User: The target is archaeal translation initiation factor 5A: MEKLFNSAKELKDGKYILIDDIPCRVVGIDTSKPGKHGAAKMRVTAIGVFDGQKKQWLGPSDQDVEVPIIDRGNAQIVSMNGNVAQLMDTTTFETFELTVPEEMLANAAPGKEVELLSAMGKKAIVRVR
The starting antibody Fv, numbered sequentially along each chain, is: VH: QVQLQESGPGLVKPSETLSLTCTVSGFSSSEDEWHWVRQAPGKGLEWLGVINGKGRTSYNTPFTSRLTISVDTSKNQFSLKLSSVTAADTAVYYCARDDGGIPIHWGQGTLVTVSS VL: EIVLTQSPDFQSVTPKEKVTITCRASQSVGWNLHWYQQKPDQSPKLLIKHAEFLVSGIPSRFSGSGSGTDFTLTINSLEAEDAATYYCQQSKGGQTTFGQGTKLEIK

Predicted structure:
Amino acid sequence: MEKLFNSAKELKDGKYILIDDIPCRVVGIDTSKPGKHGAAKMRVTAIGVFDGQKKQWLGPSDQDVEVPIIDRGNAQIVSMNGNVAQLMDTTTFETFELTVPEEMLANAAPGKEVELLSAMGKKAIVRVR
Amino acid sequence: QVQLQESGPGLVKPSETLSLTCTVSGFSSSEDEWHWVRQAPGKGLEWLGVINGKGRTSYNTPFTSRLTISVDTSKNQFSLKLSSVTAADTAVYYCARDDGGIPIHWGQGTLVTVSS
Amino acid sequence: EIVLTQSPDFQSVTPKEKVTITCRASQSVGWNLHWYQQKPDQSPKLLIKHAEFLVSGIPSRFSGSGSGTDFTLTINSLEAEDAATYYCQQSKGGQTTFGQGTKLEIK
């Protein structure tokens, strides 16, 4: 598992957070005023990068949160078998298979390049180029 | 804040290639992405494609045979070429900065008219 | 391709009324649905991202809701400056699309 710690106040829209060990992309932050001397309270709304589910984190802005290490990559589609693509990483030349999300299937064909996202031991296709 | 400016000829003859440049001021990285979007007079917005600073592109499917988007990082510029234009390609053309698939900072747009 | 269908295409509205615009996606986009305002001769302006998050500087009378395939933009008390065309946009899957637009005019 690859993760880091950061203070919650460093979170911004588009950054990543682990919520219940699930890597999520931040889509909104609501901050309430602190008392005279307290840390601000934060409500962080994020969407799971692999499951697409909305999740929330609540806590003080000075609390540490876990941040996943995000790896991005590119691969070429070698072949298709239904919704499963045989891929070759364009940098390492490793081959592997991933399921192409339904919304991307019409654009997925041998020779096309895909963008990959890896985090917490999982990998997924996030775009067919 | 990033500022974007489209430039290029306002008039293009049918069958020729429409060519536009978007100049970016402010900071950028090789992973930043930049959109081209157009809007025919009185019509809705139409996404054309996106490019990052490394030249990786994604095009709207109907345009894959006619559209080329390119980048010149030394000049902070992105370019659009649309070949074999017709009157249907008359539109205001916008460039915009990407944020997670969302065009968020738009240029002012430039009208390109395709006419004989 | 994910098609976004807005309703209505056009609406004539009185100031201070509540206005609702809908966007339906042909496939689920999760929360990857965003709303823009475009005034005549201007570039589109992002109002709401990820279905419900108001962009900084946008008046609080604007709100959004929905997930999956059905989304709503609401203007809680319309002001004259809100006369514009509104577009939804989806960002799922690398092939973005816009809805056809909803034009609001002041009665």

Expert: All structures and binding changes here are computational predictions, not measurements.

User: The first trial is VH Arg56→Asn + VH Asp99→Tyr + VL His50→Val. On the target, VH Arg56 lies against Asn74 and Arg129 and salt-bridges Glu113, VH Asp99 pairs with Arg25, and VL His50 rests on Val27. Are these mutations tolerated without loss of affinity?

Expert: No, predicted affinity drops sharply, so the starting design remains the reference. No reliable binding pose emerges. Losing the bridge to target Glu113 may contribute, but the three effects cannot be separated.

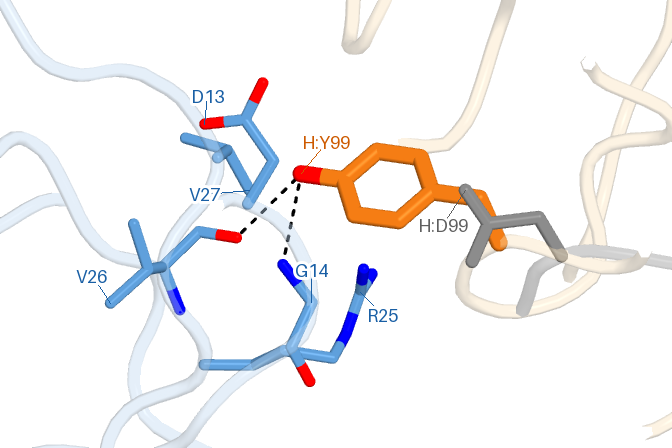
VH Asp99→Tyr near target Asp13 and Arg25, with the old side chain gray, the new one orange and target residues blue. Here and below, any dashes link polar atoms that lie close in one sampled model; the description keeps to bonds found in a majority of the models.

User: Next is VH Thr57→Leu + VL Trp31→Asp + VL Lys92→Tyr. The threonine grazes target Arg129, the tryptophan covers Ile47 and Lys54, and the lysine salt-bridges Glu103. Is this a poorer binder than the reference?

Expert: Yes, it is predicted to be much poorer, and its placement is uncertain. Removing both an aromatic surface and a charge pair is a plausible cause.

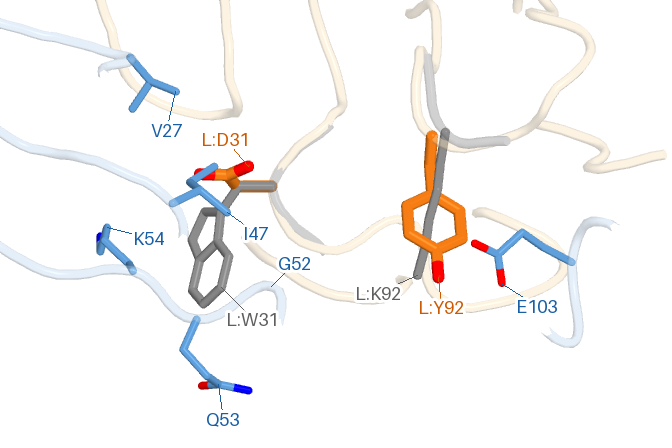
VL Trp31→Asp + VL Lys92→Tyr, overlaid on the earlier pose near target Ile47, Lys54 and Glu103.

User: In VH Gly100→Met + VL Trp31→Tyr + VL Gln95→Ile, the glycine skims target Arg25, the tryptophan covers Ile47 and Lys54, and the glutamine brushes Asn107. Is this an improvement or a regression?

Expert: A predicted improvement, and it becomes the reference. VH Met100 settles against target Arg25, although VH Asp99 loses its bridge there. VL Tyr31 and VL Ile95 keep their predecessors' contacts. The methionine's added packing may explain the gain, but it is not tested alone.

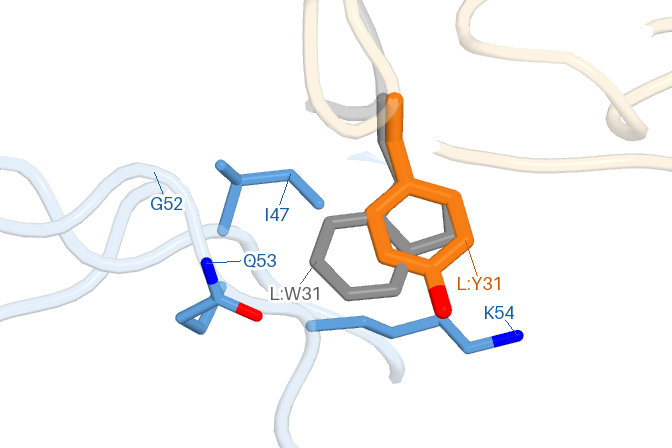
VL Trp31→Tyr beside target Ile47 and Lys54.

User: VH Glu33→Gly + VH Met100→Leu replaces that methionine on target Arg25 and a glutamate that bridges target Arg127 and Arg129, close to Glu115. Does it enhance binding?

Expert: No, modelled binding falls steeply, with no dependable pose. Glycine cannot pair with either arginine, which probably matters, though the leucine may also fit badly.

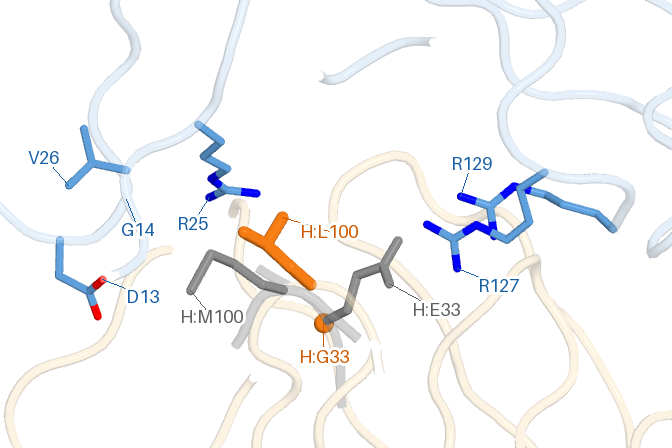
VH Glu33→Gly + VH Met100→Leu, overlaid on the earlier pose near target Arg25, Arg127 and Arg129.

User: Is VH Thr57→Tyr + VH Ser58→Glu tolerated? Both original residues lightly touch target Arg129, and the serine also skims Arg127 and Val128.

Expert: No, a large loss of affinity is predicted. The complex is too uncertain to read contacts from, but this loop may lack room for larger side chains.

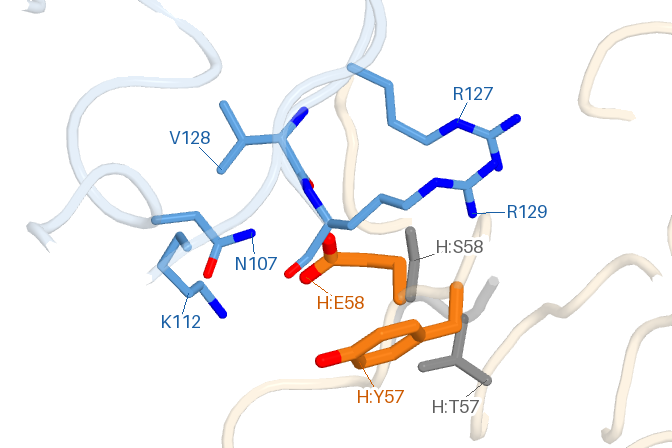
VH Thr57→Tyr + VH Ser58→Glu, overlaid on the earlier pose near target Arg127, Val128 and Arg129.

User: VH Arg56→Lys + VH Thr57→Gln + VH Ser58→Trp changes the same pair, plus the arginine that hydrogen-bonds to target Asn74, lies against Arg129 and bridges Glu113. Is it a poorer binder?

Expert: Yes, far poorer in the prediction, and no convincing pose appears. Lysine keeps the charge but lacks arginine's flat, hydrogen-bonding head, and tryptophan may crowd the target's C-terminal end.

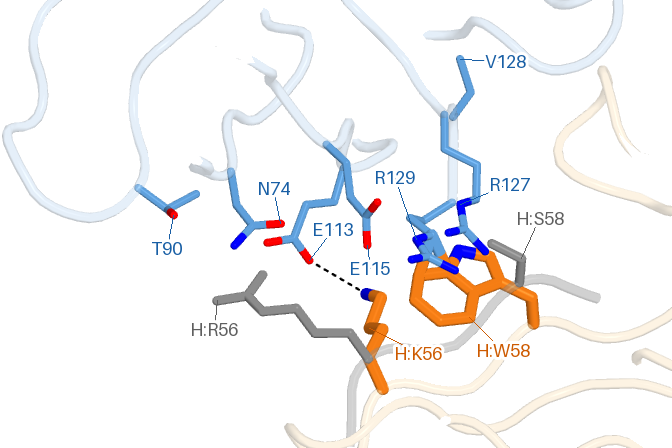
VH Arg56→Lys + VH Ser58→Trp near target Asn74, Glu113 and Arg129.

User: With VH Ser58→Gln + VL Phe53→Ile, the serine beside target Arg127 to Arg129 changes along with a ring resting on target Val27, Gly28 and Thr45. Improvement or regression?

Expert: A large computed regression, leaving the binding geometry unresolved. A flat ring may cover target Gly28 better than branched isoleucine does, and the longer glutamine could also interfere.

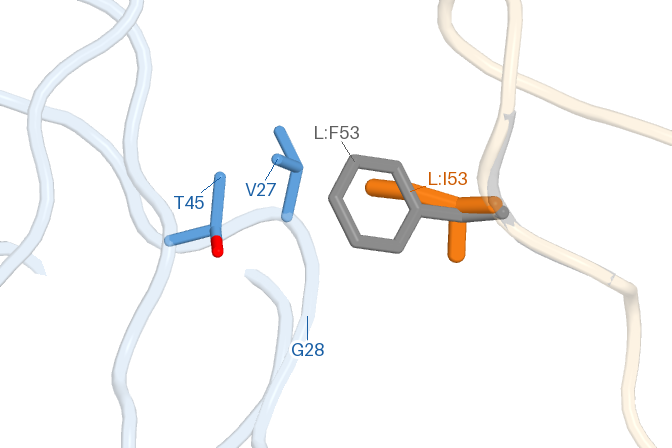
VL Phe53→Ile, overlaid on the earlier pose beside target Val27, Gly28 and Thr45.

User: Does VH Ser58→Ala + VL His50→Met enhance binding? It replaces the same lightly contacting serine and the histidine on target Val27.

Expert: No, predicted binding is greatly reduced. VH Ala58 still grazes target Arg127 and Arg129, though not Val128, and VL Met50 still sits on Val27. These small contact changes do not explain the loss.

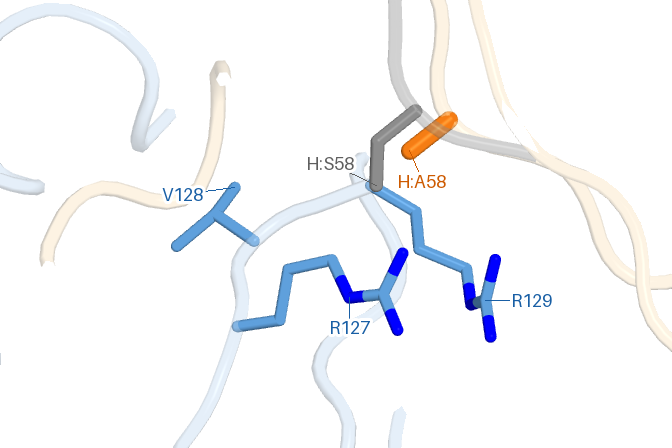
VH Ser58→Ala beside target Arg127, Val128 and Arg129.

User: In VH Arg56→Ser + VL Gly94→Glu, the arginine engages target Asn74, Glu113 and Arg129, while the glycine just reaches Arg127 and Val128. Is affinity preserved?

Expert: No, it is expected to fall substantially, and the binder cannot be placed reliably. Serine is probably too short to replace arginine's contacts, and glutamate may not fit where glycine does.

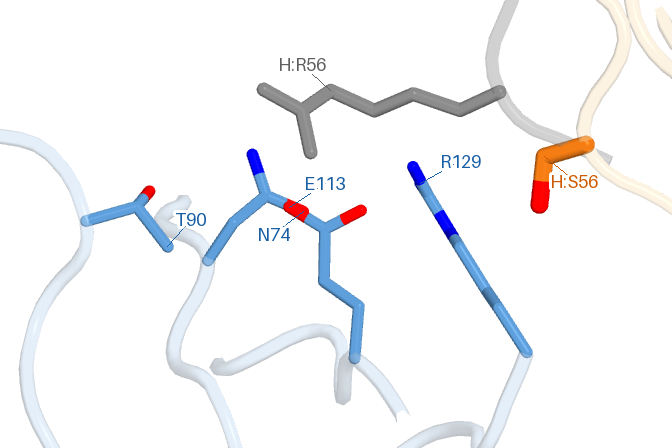
VH Arg56→Ser near target Asn74, Glu113 and Arg129.

User: VH Glu33→Asp + VL Lys92→Arg changes the glutamate bridging target Arg127 and Arg129, and the lysine that packs and pairs with Glu103. Is this a poorer binder?

Expert: Yes, much poorer as modelled. VH Asp33 bridges only target Arg127, while VL Arg92 keeps the Glu103 bridge but loses the packing. Both charges are conserved, so reach and shape appear to matter too.

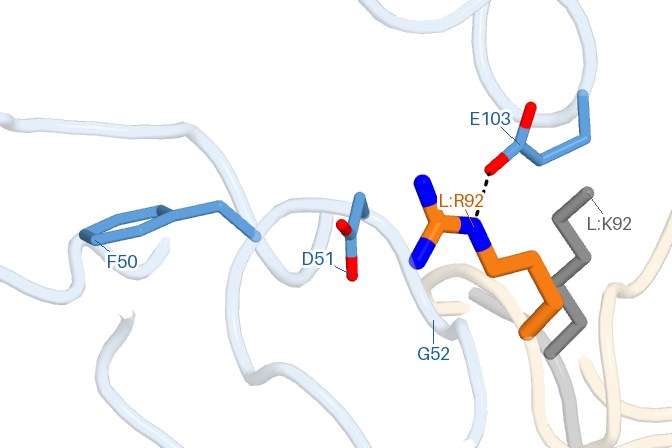
VL Lys92→Arg near target Phe50, Asp51 and Glu103.

User: For VL Tyr31→Phe + VL Ile95→Gln, the tyrosine covers target Ile47 and Lys54, and the isoleucine brushes Asn107. Does binding improve or regress?

Expert: Neither; it is predicted to be on par, and the reference stays. VL Phe31 covers the same residues, VL Gln95 rests against target Asn107, and VH Met100 gains contact with Gly14. This suggests that neither the tyrosine's hydroxyl nor the isoleucine is essential.

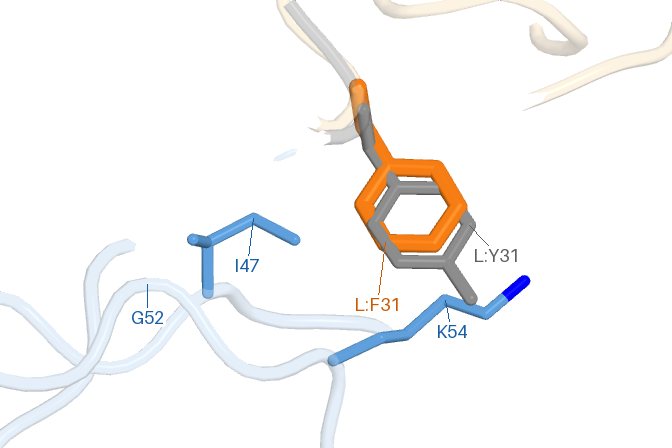
VL Tyr31→Phe beside target Ile47 and Lys54.

User: VH Met100→Gln + VL Gln27→Arg + VL Gly94→Tyr alters the methionine on target Arg25, the glutamine on Glu103 and the glycine skimming Arg127 and Val128. Does it enhance binding?

Expert: No, computed binding is far weaker, without a trustworthy pose. Added bulk at VL 94 or polarity at VH 100 could be responsible, but no mutation is isolated.

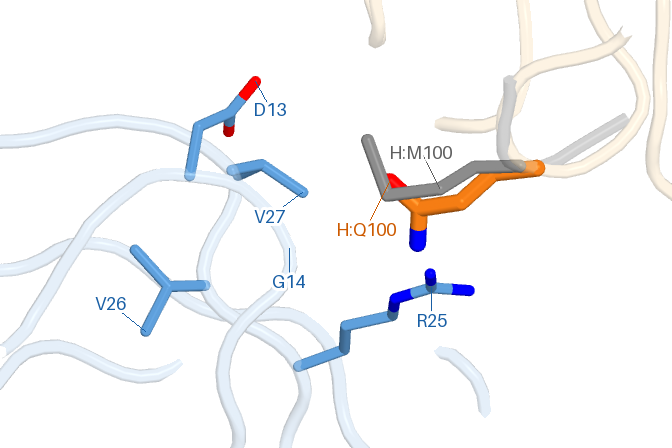
VH Met100→Gln, overlaid on the earlier pose near target Gly14 and Arg25.

User: Is VH Asp99→Phe + VL Gln27→Arg tolerated? The aspartate sits near target Asp13, and the glutamine lies against Glu103.

Expert: Yes, and predicted affinity even improves greatly, making this the reference. VH Phe99 lies against target Asp13 and Gly14, and VL Arg27 against Glu103, without a salt bridge. VH Met100 also reaches target Gly14, and VL Lys49 hydrogen-bonds to the Val27 backbone. Replacing charge repulsion with packing probably helps, though the arginine may contribute.

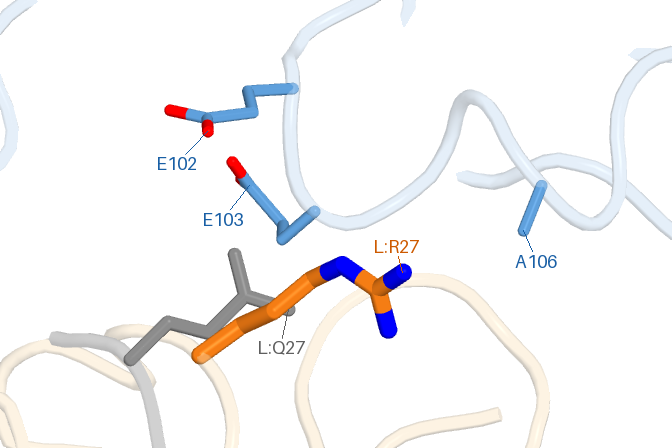
VL Gln27→Arg near target Glu102, Glu103 and Ala106.

User: VL Arg27→Leu + VL His50→Ile replaces that arginine on target Glu103 and the histidine on Val27. Is it a poorer binder?

Expert: No, it is predicted to be about equivalent, and the reference is kept. VL Leu27 shifts to target Glu102, and VL Ile50 stays on Val27. VH Glu33 loses its bridge to target Arg129, and VH Met100 its Gly14 contact. A positive charge at VL 27 seems dispensable, unless the mutations offset each other.

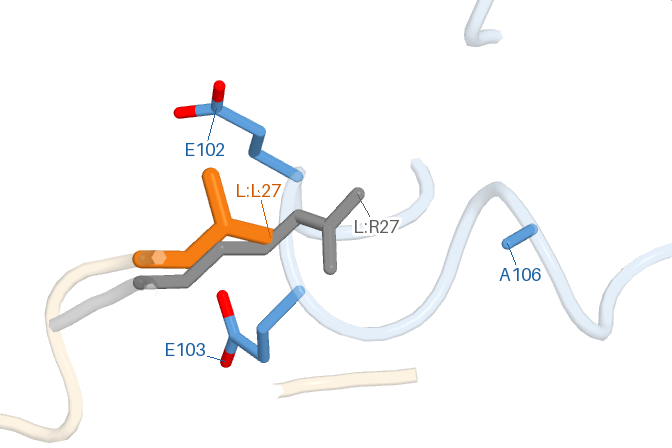
VL Arg27→Leu near target Glu102 and Glu103.

User: In VH Asn52→Gln + VH Arg56→Gln + VL Tyr31→Asp, the asparagine grazes target Arg129, the arginine engages Asn74, Glu113 and Arg129, and the tyrosine covers Ile47 and Lys54. Improvement or regression?

Expert: A large predicted regression. The binder adopts a different pose, in which neither glutamine holds a stable contact and VL Asp31 pairs with target Arg43. Losing the arginine and the ring together may undermine the original arrangement.

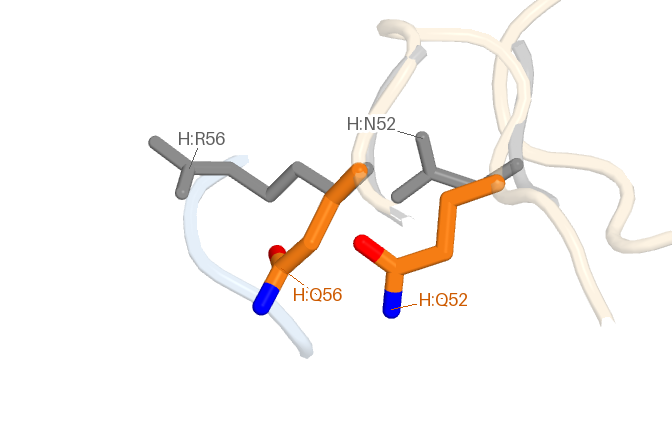
VH Asn52→Gln + VH Arg56→Gln, with the old binder overlaid on the new pose and no target residue close enough to draw.

User: Which design is best overall?

Expert: The one carrying VH Asp99→Phe + VH Gly100→Met + VL Gln27→Arg + VL Trp31→Tyr + VL Gln95→Ile. Its interface is confidently modelled, and it is predicted to bind far better than the start: VH: QVQLQESGPGLVKPSETLSLTCTVSGFSSSEDEWHWVRQAPGKGLEWLGVINGKGRTSYNTPFTSRLTISVDTSKNQFSLKLSSVTAADTAVYYCARDFMGIPIHWGQGTLVTVSS VL: EIVLTQSPDFQSVTPKEKVTITCRASRSVGYNLHWYQQKPDQSPKLLIKHAEFLVSGIPSRFSGSGSGTDFTLTINSLEAEDAATYYCQQSKGGITTFGQGTKLEIK

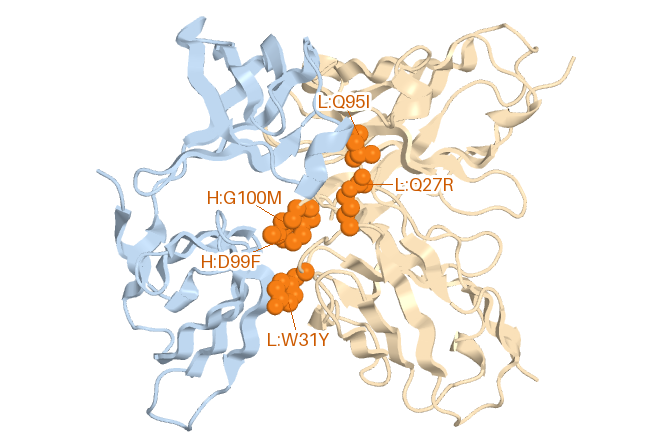
The final complex, with the target pale blue, the binder pale orange and the mutated side chains as orange spheres.

User: What does this target want from a binder?

Expert: The predictions favor long, complementary charged side chains: VH Glu33 for target Arg127 and Arg129, VH Arg56 for Glu113, and VL Lys92 for Glu103. VL Lys49 and VL Glu52 also bridge target Asp13 and Lys54, respectively, but are never varied.

For packing, they favor phenylalanine at VH 99 over target Asp13 and Gly14, methionine at VH 100 along Arg25, an aromatic ring at VL 31 over Ile47 and Lys54, and another at VL 53 over Val27, Gly28 and Thr45. VL 27 and VL 95 appear more permissive.

They disfavor an acid beside target Asp13 or at VL 31, shortened salt-bridge partners, enlargement of VL Gly94, and changes from VH Arg56 through VH Ser58. Every trial combines mutations, so these preferences for single positions remain inferences.